# Mutating a minibinder against a phage head-tail connector protein

The target is a phage gp6-like head-tail connector protein from Clostridium perfringens. Its binding site is largely helical, with hydrophobic side chains interspersed among polar and charged ones. Every structure and binding outcome here comes from prediction, not measurement.

Target sequence: MELEEIIELVGAYEEDKNYIKIVKDAVVEELKELIPNFDENKLTSRQKLIMLTFIQHFYDNKELFENNKTYMKTSINSMLIKEMFRSKP

Starting minibinder, 91 residues: SSGREELRREQKAEAPKLAEEIKEIARELVRAIRRGDEEAVMEIYRQLANAIFIAILFDKEMGERFLRVFVEEYERTGSIEEAARALADYI

Predicted complex (target, then binder):
């Protein structure tokens, strides 16, 4: 998915292009950990929607992205995943 | 319409499908707990947590209702099984 397409779908300003690129790279890394067999080069339609939705989330809430500790503590999903896998083999 | 509005429509359209999947995952969690399959319980619980979080991002009101159903029943009973059953039966 091209960066320009992501910017359009997220509704980001052009001046935020570099930020969107950084967020996208971070989101892809997170999704590789969360979704089994995640392949950024062969995304399903649902996976594209999930990726775009995460990018939108961090674009709309820049403080969450810029503070990784806060992100991990304020994300319901991250909190639930941490609790679930705290002792997971 | 703008790209943001298009993304919103797709999120809203996908949310009901995810809601049905959450209920199915919750039923699978109940079954895994009842058979004592601890490894399956951990994996299915992870899947449930992921699905609820994504649901909140797609449709905040819907996703938060599912989360509340699970959390409130867990707080009331101390039982993951009962919380999962409450979620599976949620309409």
């Amino acid at each position: 998915m091209e960066l320009e397409e992501i910017i359009e779908l997220v509704g980001a300003y052009e001046e935020d292009k570099n930020y969107i690129k950084i967020v996208k790279d971070a989101v892809v890394e997170e999704l590789k950990e969360l979704i089994p067999n995640f392949d950024e080069n062969k995304l399903t339609s649902r996976q594209k929607l999930i990726m775009l939705t995460f990018i939108q989330h961090f674009y709309d809430n820049k403080e969450l992205f810029e503070n990784n500790k806060t992100y991990m503590k304020t994300s319901i999903n991250s909190m639930l995943i941490k609790e679930m896998f705290r002792s997971k083999p | 319409s703008s790209g943001r509005e298009e993304l919103r429509r797709e999120q809203k359209a996908e949310a009901p499908k995810l809601a049905e999947e959450i209920k199915e995952i919750a039923r699978e969690l109940v079954r895994a707990i009842r058979r004592g399959d601890e490894e399956a319980v951990m994996e299915i619980y992870r899947q449930l947590a992921n699905a609820i979080f994504i649901a909140i991002l797609f449709d905040k009101e819907m996703g938060e209702r599912f989360l509340r159903v699970f959390v409130e029943e867990y707080e009331r009973t101390g039982s993951i099984e009962e919380a999962a059953r409450a979620l599976a039966d949620y309409i």

At the start, binder helix 1 runs past target L9, V10, R46, L49, Q56 and D60, while helix 2 lies against target I50, T53, F54 and H57. Each round mutates the incumbent, the best design so far, and is judged against it. Mutations always refer to the binder.

## Round 1

E10→L + Q11→R changes neighbors on helix 1. E10 rests against target L49, and Q11 hydrogen-bonds to target T53 and Q56.

The variant is predicted to outperform the starting design in binding and becomes the incumbent. L10 still meets target L49, now as a nonpolar partner. R11 keeps the hydrogen bonds and adds packing against target L49 and T53. Better coverage of this leucine is a plausible reason, though neither mutation is tested alone.

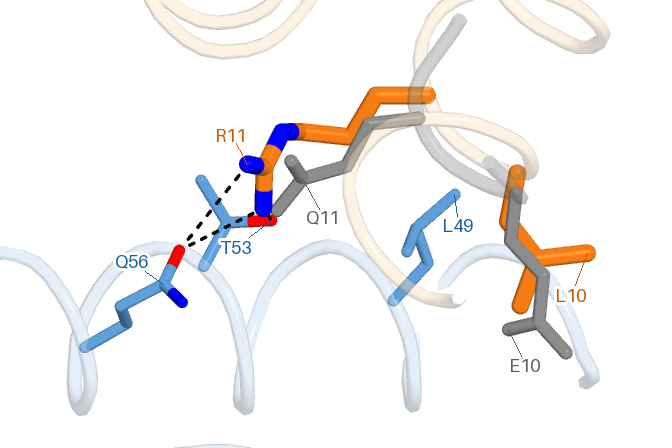
E10→L + Q11→R beside target L49, T53 and Q56, with old side chains in gray, new ones in orange and target residues in blue. These views use one predicted model apiece and draw its polar contacts as dashes; a bond that most other predictions lack is treated as absent in the text.

## Round 2

L7→I + K17→I places two isoleucines on helix 1. L7 contacts target L9 and L52, while K17 only grazes target R46.

The prediction classes this mutant as strongly affinity-reducing, and it is dropped. Both new residues keep the same partners, so the contacts do not explain the loss. Isoleucine branches close to the backbone and favors helices less than leucine or lysine, which may contribute.

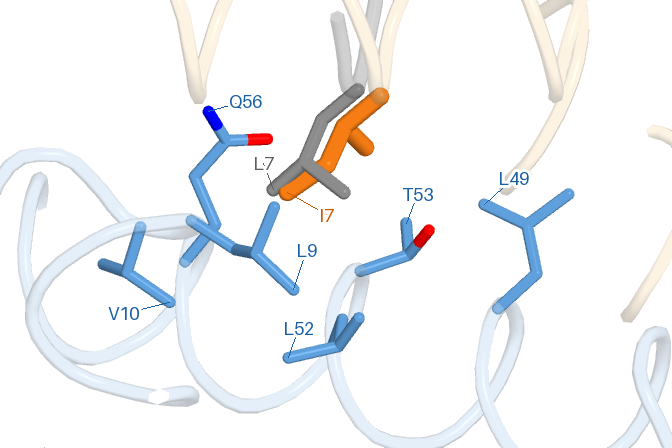
L7→I with target L9, L52 and their neighbors.

## Round 3

N50→F replaces a small polar residue on helix 2 that touches target L34.

When N50→F is modeled, the complex is stabilized, and the mutation is carried forward. F50 reaches target I35 and I76 as well as L34. Nearby, binder F53 gains contact with target S75, and binder I54 with target F54. The ring probably fills a hydrophobic hollow that asparagine covers poorly.

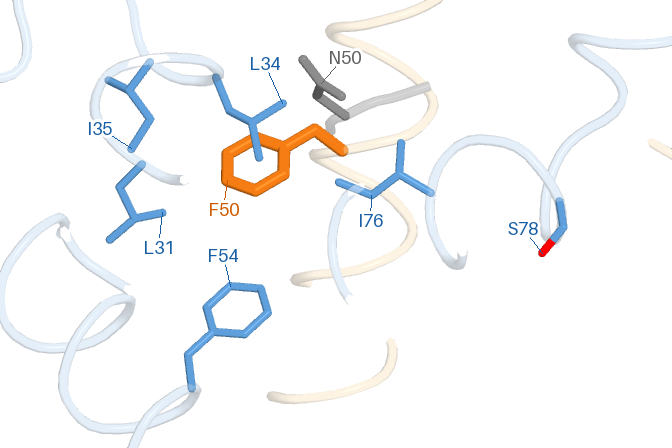
N50→F among target L31, L34, I35, F54 and I76.

## Round 4

F58→D exchanges a ring for a short acid on helix 2. F58 lies against target L49, I50 and T53.

With F58→D, predicted association deteriorates sharply, and the incumbent stays. The model finds no reliable bound arrangement. Aspartate likely both removes hydrophobic packing and brings a charge to a surface that cannot compensate for it.

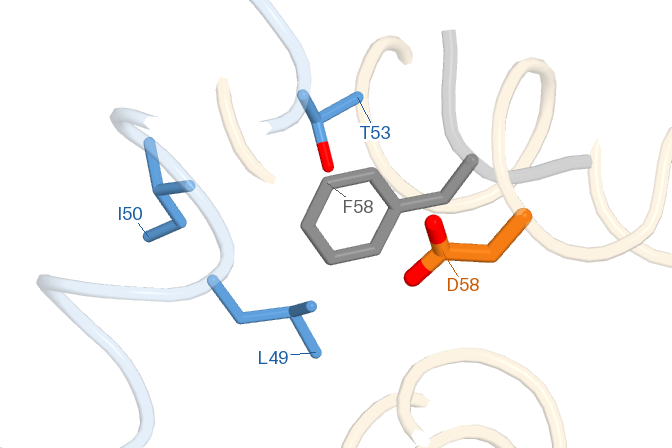
F58→D facing target L49, I50 and T53.

## Round 5

G3→P alters the start of helix 1, where glycine brushes target E8 and L9.

All told, the variant is predicted to bind more weakly and is set aside. P3 packs against target L9, but the binder shifts. Binder R4 loses its backbone-to-backbone hydrogen bond with target L9, and binder L7 loses contact with the same residue. Proline's rigid backbone may keep this end from settling against the target.

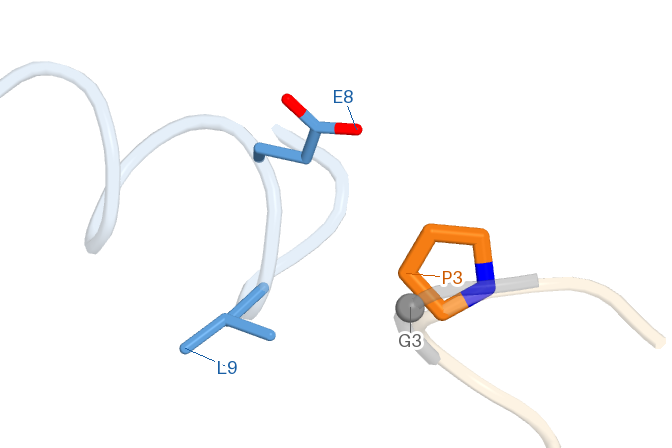
G3→P next to target E8 and L9.

## Round 6

R11→F + F50→I changes helices 1 and 2. R11 packs against target L49 and T53 and hydrogen-bonds to T53 and Q56. F50 contacts target L34, I35 and I76.

Introduced into the incumbent, the pair produces a large predicted loss in binding and is discarded. No convincing complex emerges. Phenylalanine cannot make arginine's hydrogen bonds, and isoleucine has less reach than the ring it replaces, so either could be responsible.

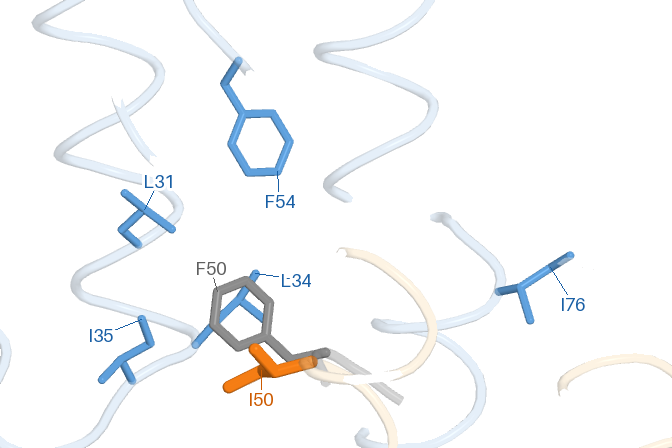
F50→I with target L31, L34, I35, F54 and I76.

## Round 7

E21→D + F53→Q shortens an acid on helix 1 and makes a helix 2 position polar. E21 forms a salt bridge with target R46, and F53 touches target F54, S75, I76 and M79.

The variant's predicted binding surpasses the incumbent's, so both mutations are kept. D21 preserves the salt bridge. Q53 retains only target F54, and binder I54 loses its contact with that ring. The contacts do not account for the gain, but a large hydrophobic residue at 53 appears dispensable when F50 is present.

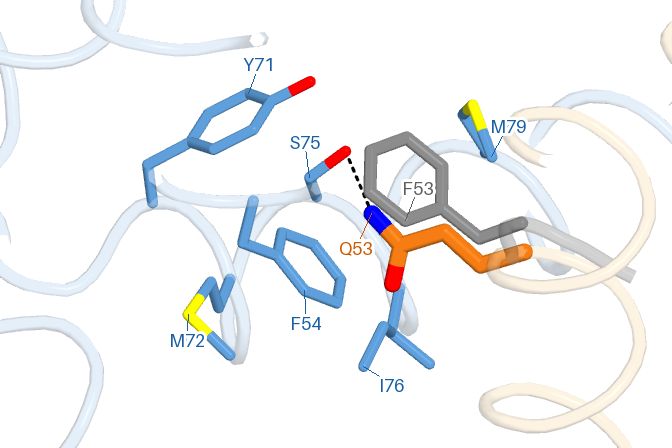
F53→Q near target F54, S75, I76 and M79.

## Round 8

F50→V + Y74→S shrinks two aromatics. F50 now sits among target L34, I35, F54 and I76, while Y74, on helix 3, skims target M84.

This mutant is classed as affinity-reducing in the prediction and is not kept. V50 reaches only target L34, and binder L57 loses target T53. S74 gains a hydrogen bond to target E83, and binder L67 meets target L80. Underfilling the hollow at 50 would fit rounds 3 and 6, although the serine's share is unknown.

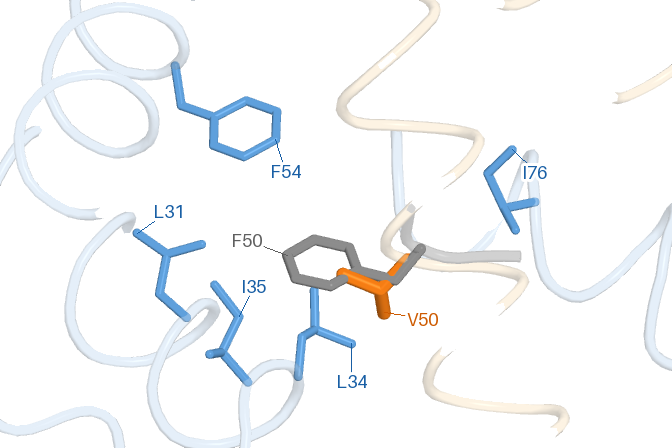
F50→V among target L31, L34, I35, F54 and I76.

## Round 9

L10→I swaps isomers on helix 1, where leucine leans on target L49.

When L10→I is modeled, the complex is destabilized, so leucine stays. I10 still touches target L49, but the binder moves and its Y45 loses target L80. Because size and hydrophobicity hardly change, the likely cause is shape, with branching near the backbone disturbing how the helix sits.

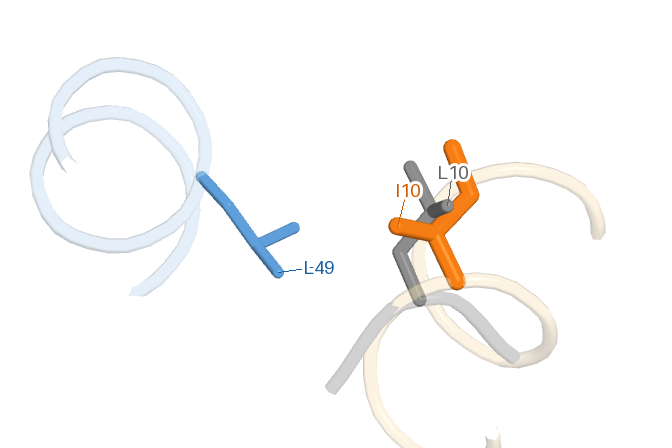
L10→I against target L49.

## Round 10

A49→S + Q53→M changes positions a turn apart on helix 2. A49 contacts target L80, and Q53 contacts target F54.

With this pair, predicted association deteriorates, and the incumbent is retained. S49 touches target I76 instead of L80, while M53 adds target M72. Binder I54 regains target F54, but binder L57 loses target T53. A hydroxyl may suit these nonpolar surroundings poorly, or methionine may disturb the fit. As in round 7, broader contact at 53 does not accompany the better prediction.

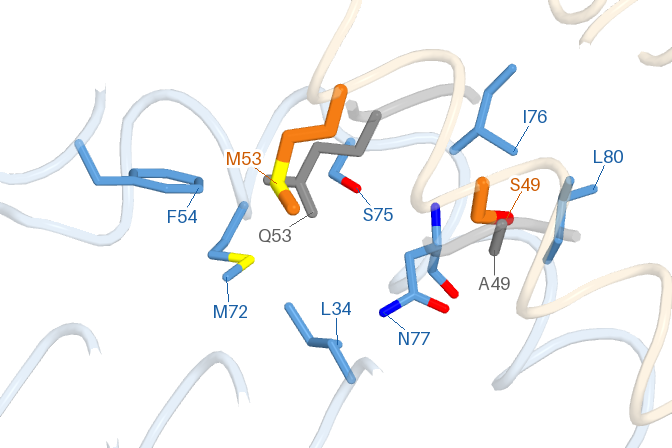
A49→S + Q53→M with target F54, M72, I76 and L80.

## Round 11

R11→Y + E14→D alters the middle of helix 1. R11 hydrogen-bonds to target T53 and Q56 and packs against L49 and T53. E14 forms a salt bridge with target R46 and also touches target L49.

Overall, the variant is expected to bind far more weakly and is dropped. Its placement on the target is too uncertain to read contacts from. Both variants with a ring at 11 fare this way, suggesting a need for a flexible polar side chain, but each carries a second mutation. Here, aspartate may also be too short to replace E14.

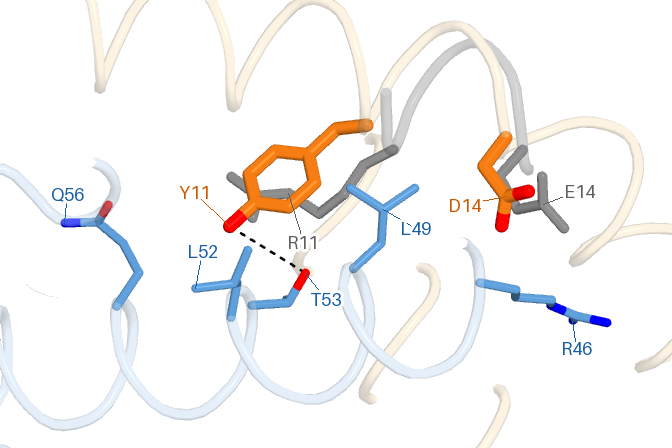
R11→Y + E14→D facing target R46, L49, T53 and Q56.

## Round 12

L57→V + E75→P changes helices 2 and 3. L57 spans target T53, F54 and H57, while E75 makes only glancing contact with target R86.

Together they produce a large loss in predicted binding, and neither is kept. V57 holds only target T53, and P75 has no lasting partner. The binder shifts: its Q53 gains a hydrogen bond to the backbone of target I76, but its Y45, F50 and F58 lose target L80, F54 and T53, respectively. Valine's shorter reach and proline's disruption of a helix are both plausible causes.

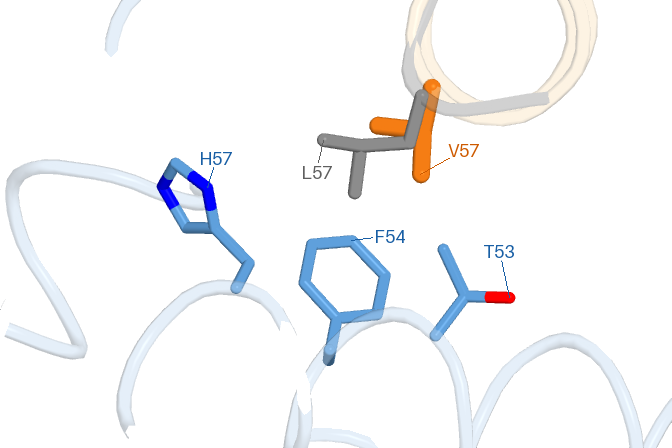
L57→V beside target T53, F54 and H57.

## Round 13

A49→F + F58→L enlarges one helix 2 residue and trims another. A49 touches target L80, and F58 covers target L49, I50 and T53.

The variant's predicted binding falls far below the incumbent's, and it is discarded. F49 meets target M84 instead, and L58 merely brushes target L49. The binder moves, and its L7, Y45 and F50 lose target L9, L80 and F54, respectively. Read with round 4, this suggests that 58 needs the ring's bulk, although crowding at 49 could also displace the helix.

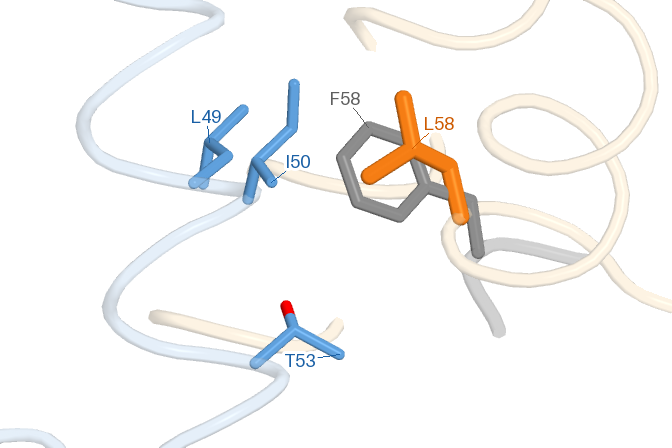
F58→L with target L49, I50 and T53.

## Round 14

E14→K reverses a charge on helix 1. E14 pairs with target R46 and rests against target L49.

The predicted classification is affinity-reducing, so glutamate stays. K14 keeps the packing against target L49 but loses the salt bridge. Elsewhere, the binder's own R46 gains a hydrogen bond to the backbone of target E33, which apparently does not compensate. This lone mutation points to the value of a negative charge facing the target's arginine.

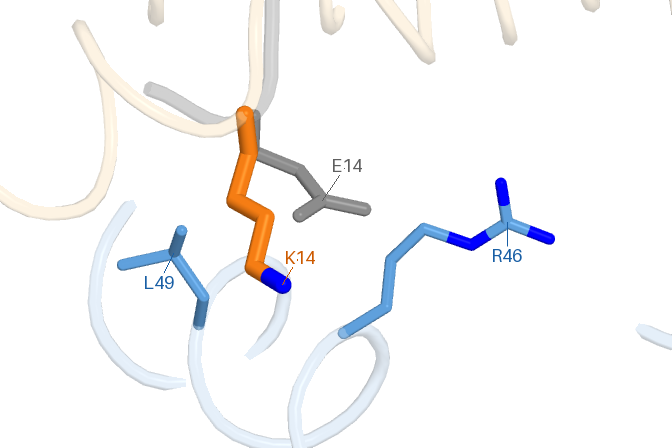
E14→K near target R46 and L49.

## Round 15

R4→L + I54→V changes helices 1 and 2. R4 packs against target V10 and G11, hydrogen-bonds to their backbone and forms a salt bridge with target D60. I54 touches target I50.

When this pair is modeled, the complex is greatly destabilized, and the incumbent stands. L4 packs against target V10, G11 and Q56 without any of arginine's polar bonds. V54 keeps target I50, while binder F50 loses target F54. Binder L7 and L67 pick up target V10 and L80, respectively. Losing arginine's polar anchoring is the likelier cause, though valine may contribute.

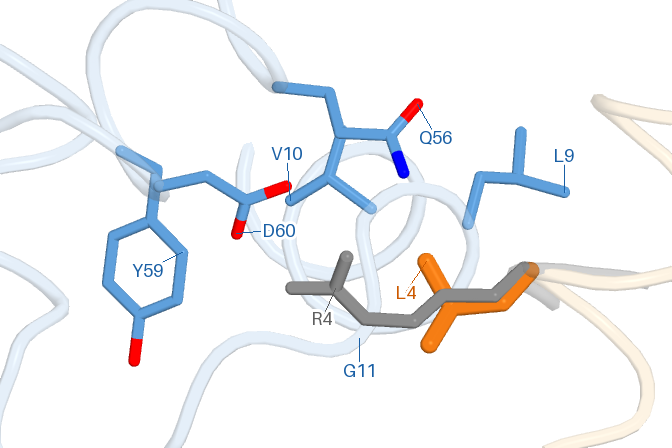
R4→L among target V10, G11, Q56 and D60.

## Round 16

Y45→L + E75→R changes helices 2 and 3. Y45 lies against target L80 and M84, and E75 is just within reach of target R86.

With these mutations, predicted association holds about level, and the incumbent remains. L45 keeps only target M84, while binder A49 and L67 gain target I76 and L80, respectively. R75 forms a salt bridge with target E83 but sits near the like charge of target R86. Gains and losses may cancel, or this edge may simply be tolerant.

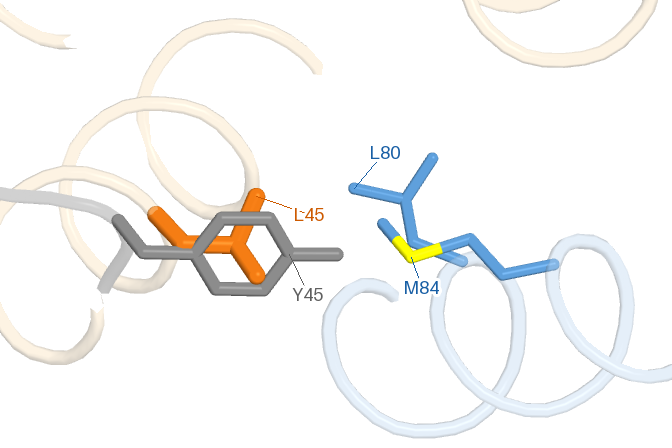
Y45→L beside target L80 and M84.

## What the target wants

The best design carries E10→L + Q11→R + E21→D + N50→F + F53→Q. It is predicted to bind far better than the start, with a confidently modeled interface.

Final sequence: SSGREELRRLRKAEAPKLAEDIKEIARELVRAIRRGDEEAVMEIYRQLAFAIQIAILFDKEMGERFLRVFVEEYERTGSIEEAARALADYI

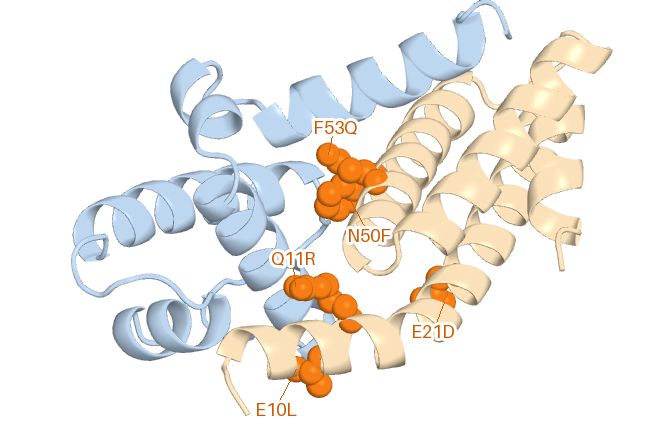
The whole final complex, with the target in pale blue, the binder in pale orange and side chains that differ from the start as orange spheres.

On helix 2, the predictions favor large hydrophobic side chains at selected positions: F50 among target L34, I35, F54 and I76, and F58 over target L49, I50 and T53. Both are supported by single mutations. Paired mutations, which are less conclusive, favor keeping L57 against target T53, F54 and H57 and a small alanine at 49. Position 53 accepts glutamine.

On helix 1, they favor leucines at 7 and 10 and well-matched polar partners: R4 for target D60 and the V10 and G11 backbone, R11 for target T53 and Q56, and E14 and D21 for target R46. The evidence for L7 and both arginines comes only from paired changes. Positions 45 and 75 appear more forgiving, at least when changed together to leucine and arginine.

The predictions disfavor shrinking the rings at 50 and 58, placing an acid at 58 or a positive charge at 14, and replacing the interface arginines with nonpolar or aromatic residues. Every variant introducing proline, isoleucine or valine into these helices also fares worse, so shape and backbone fit appear to matter alongside hydrophobicity.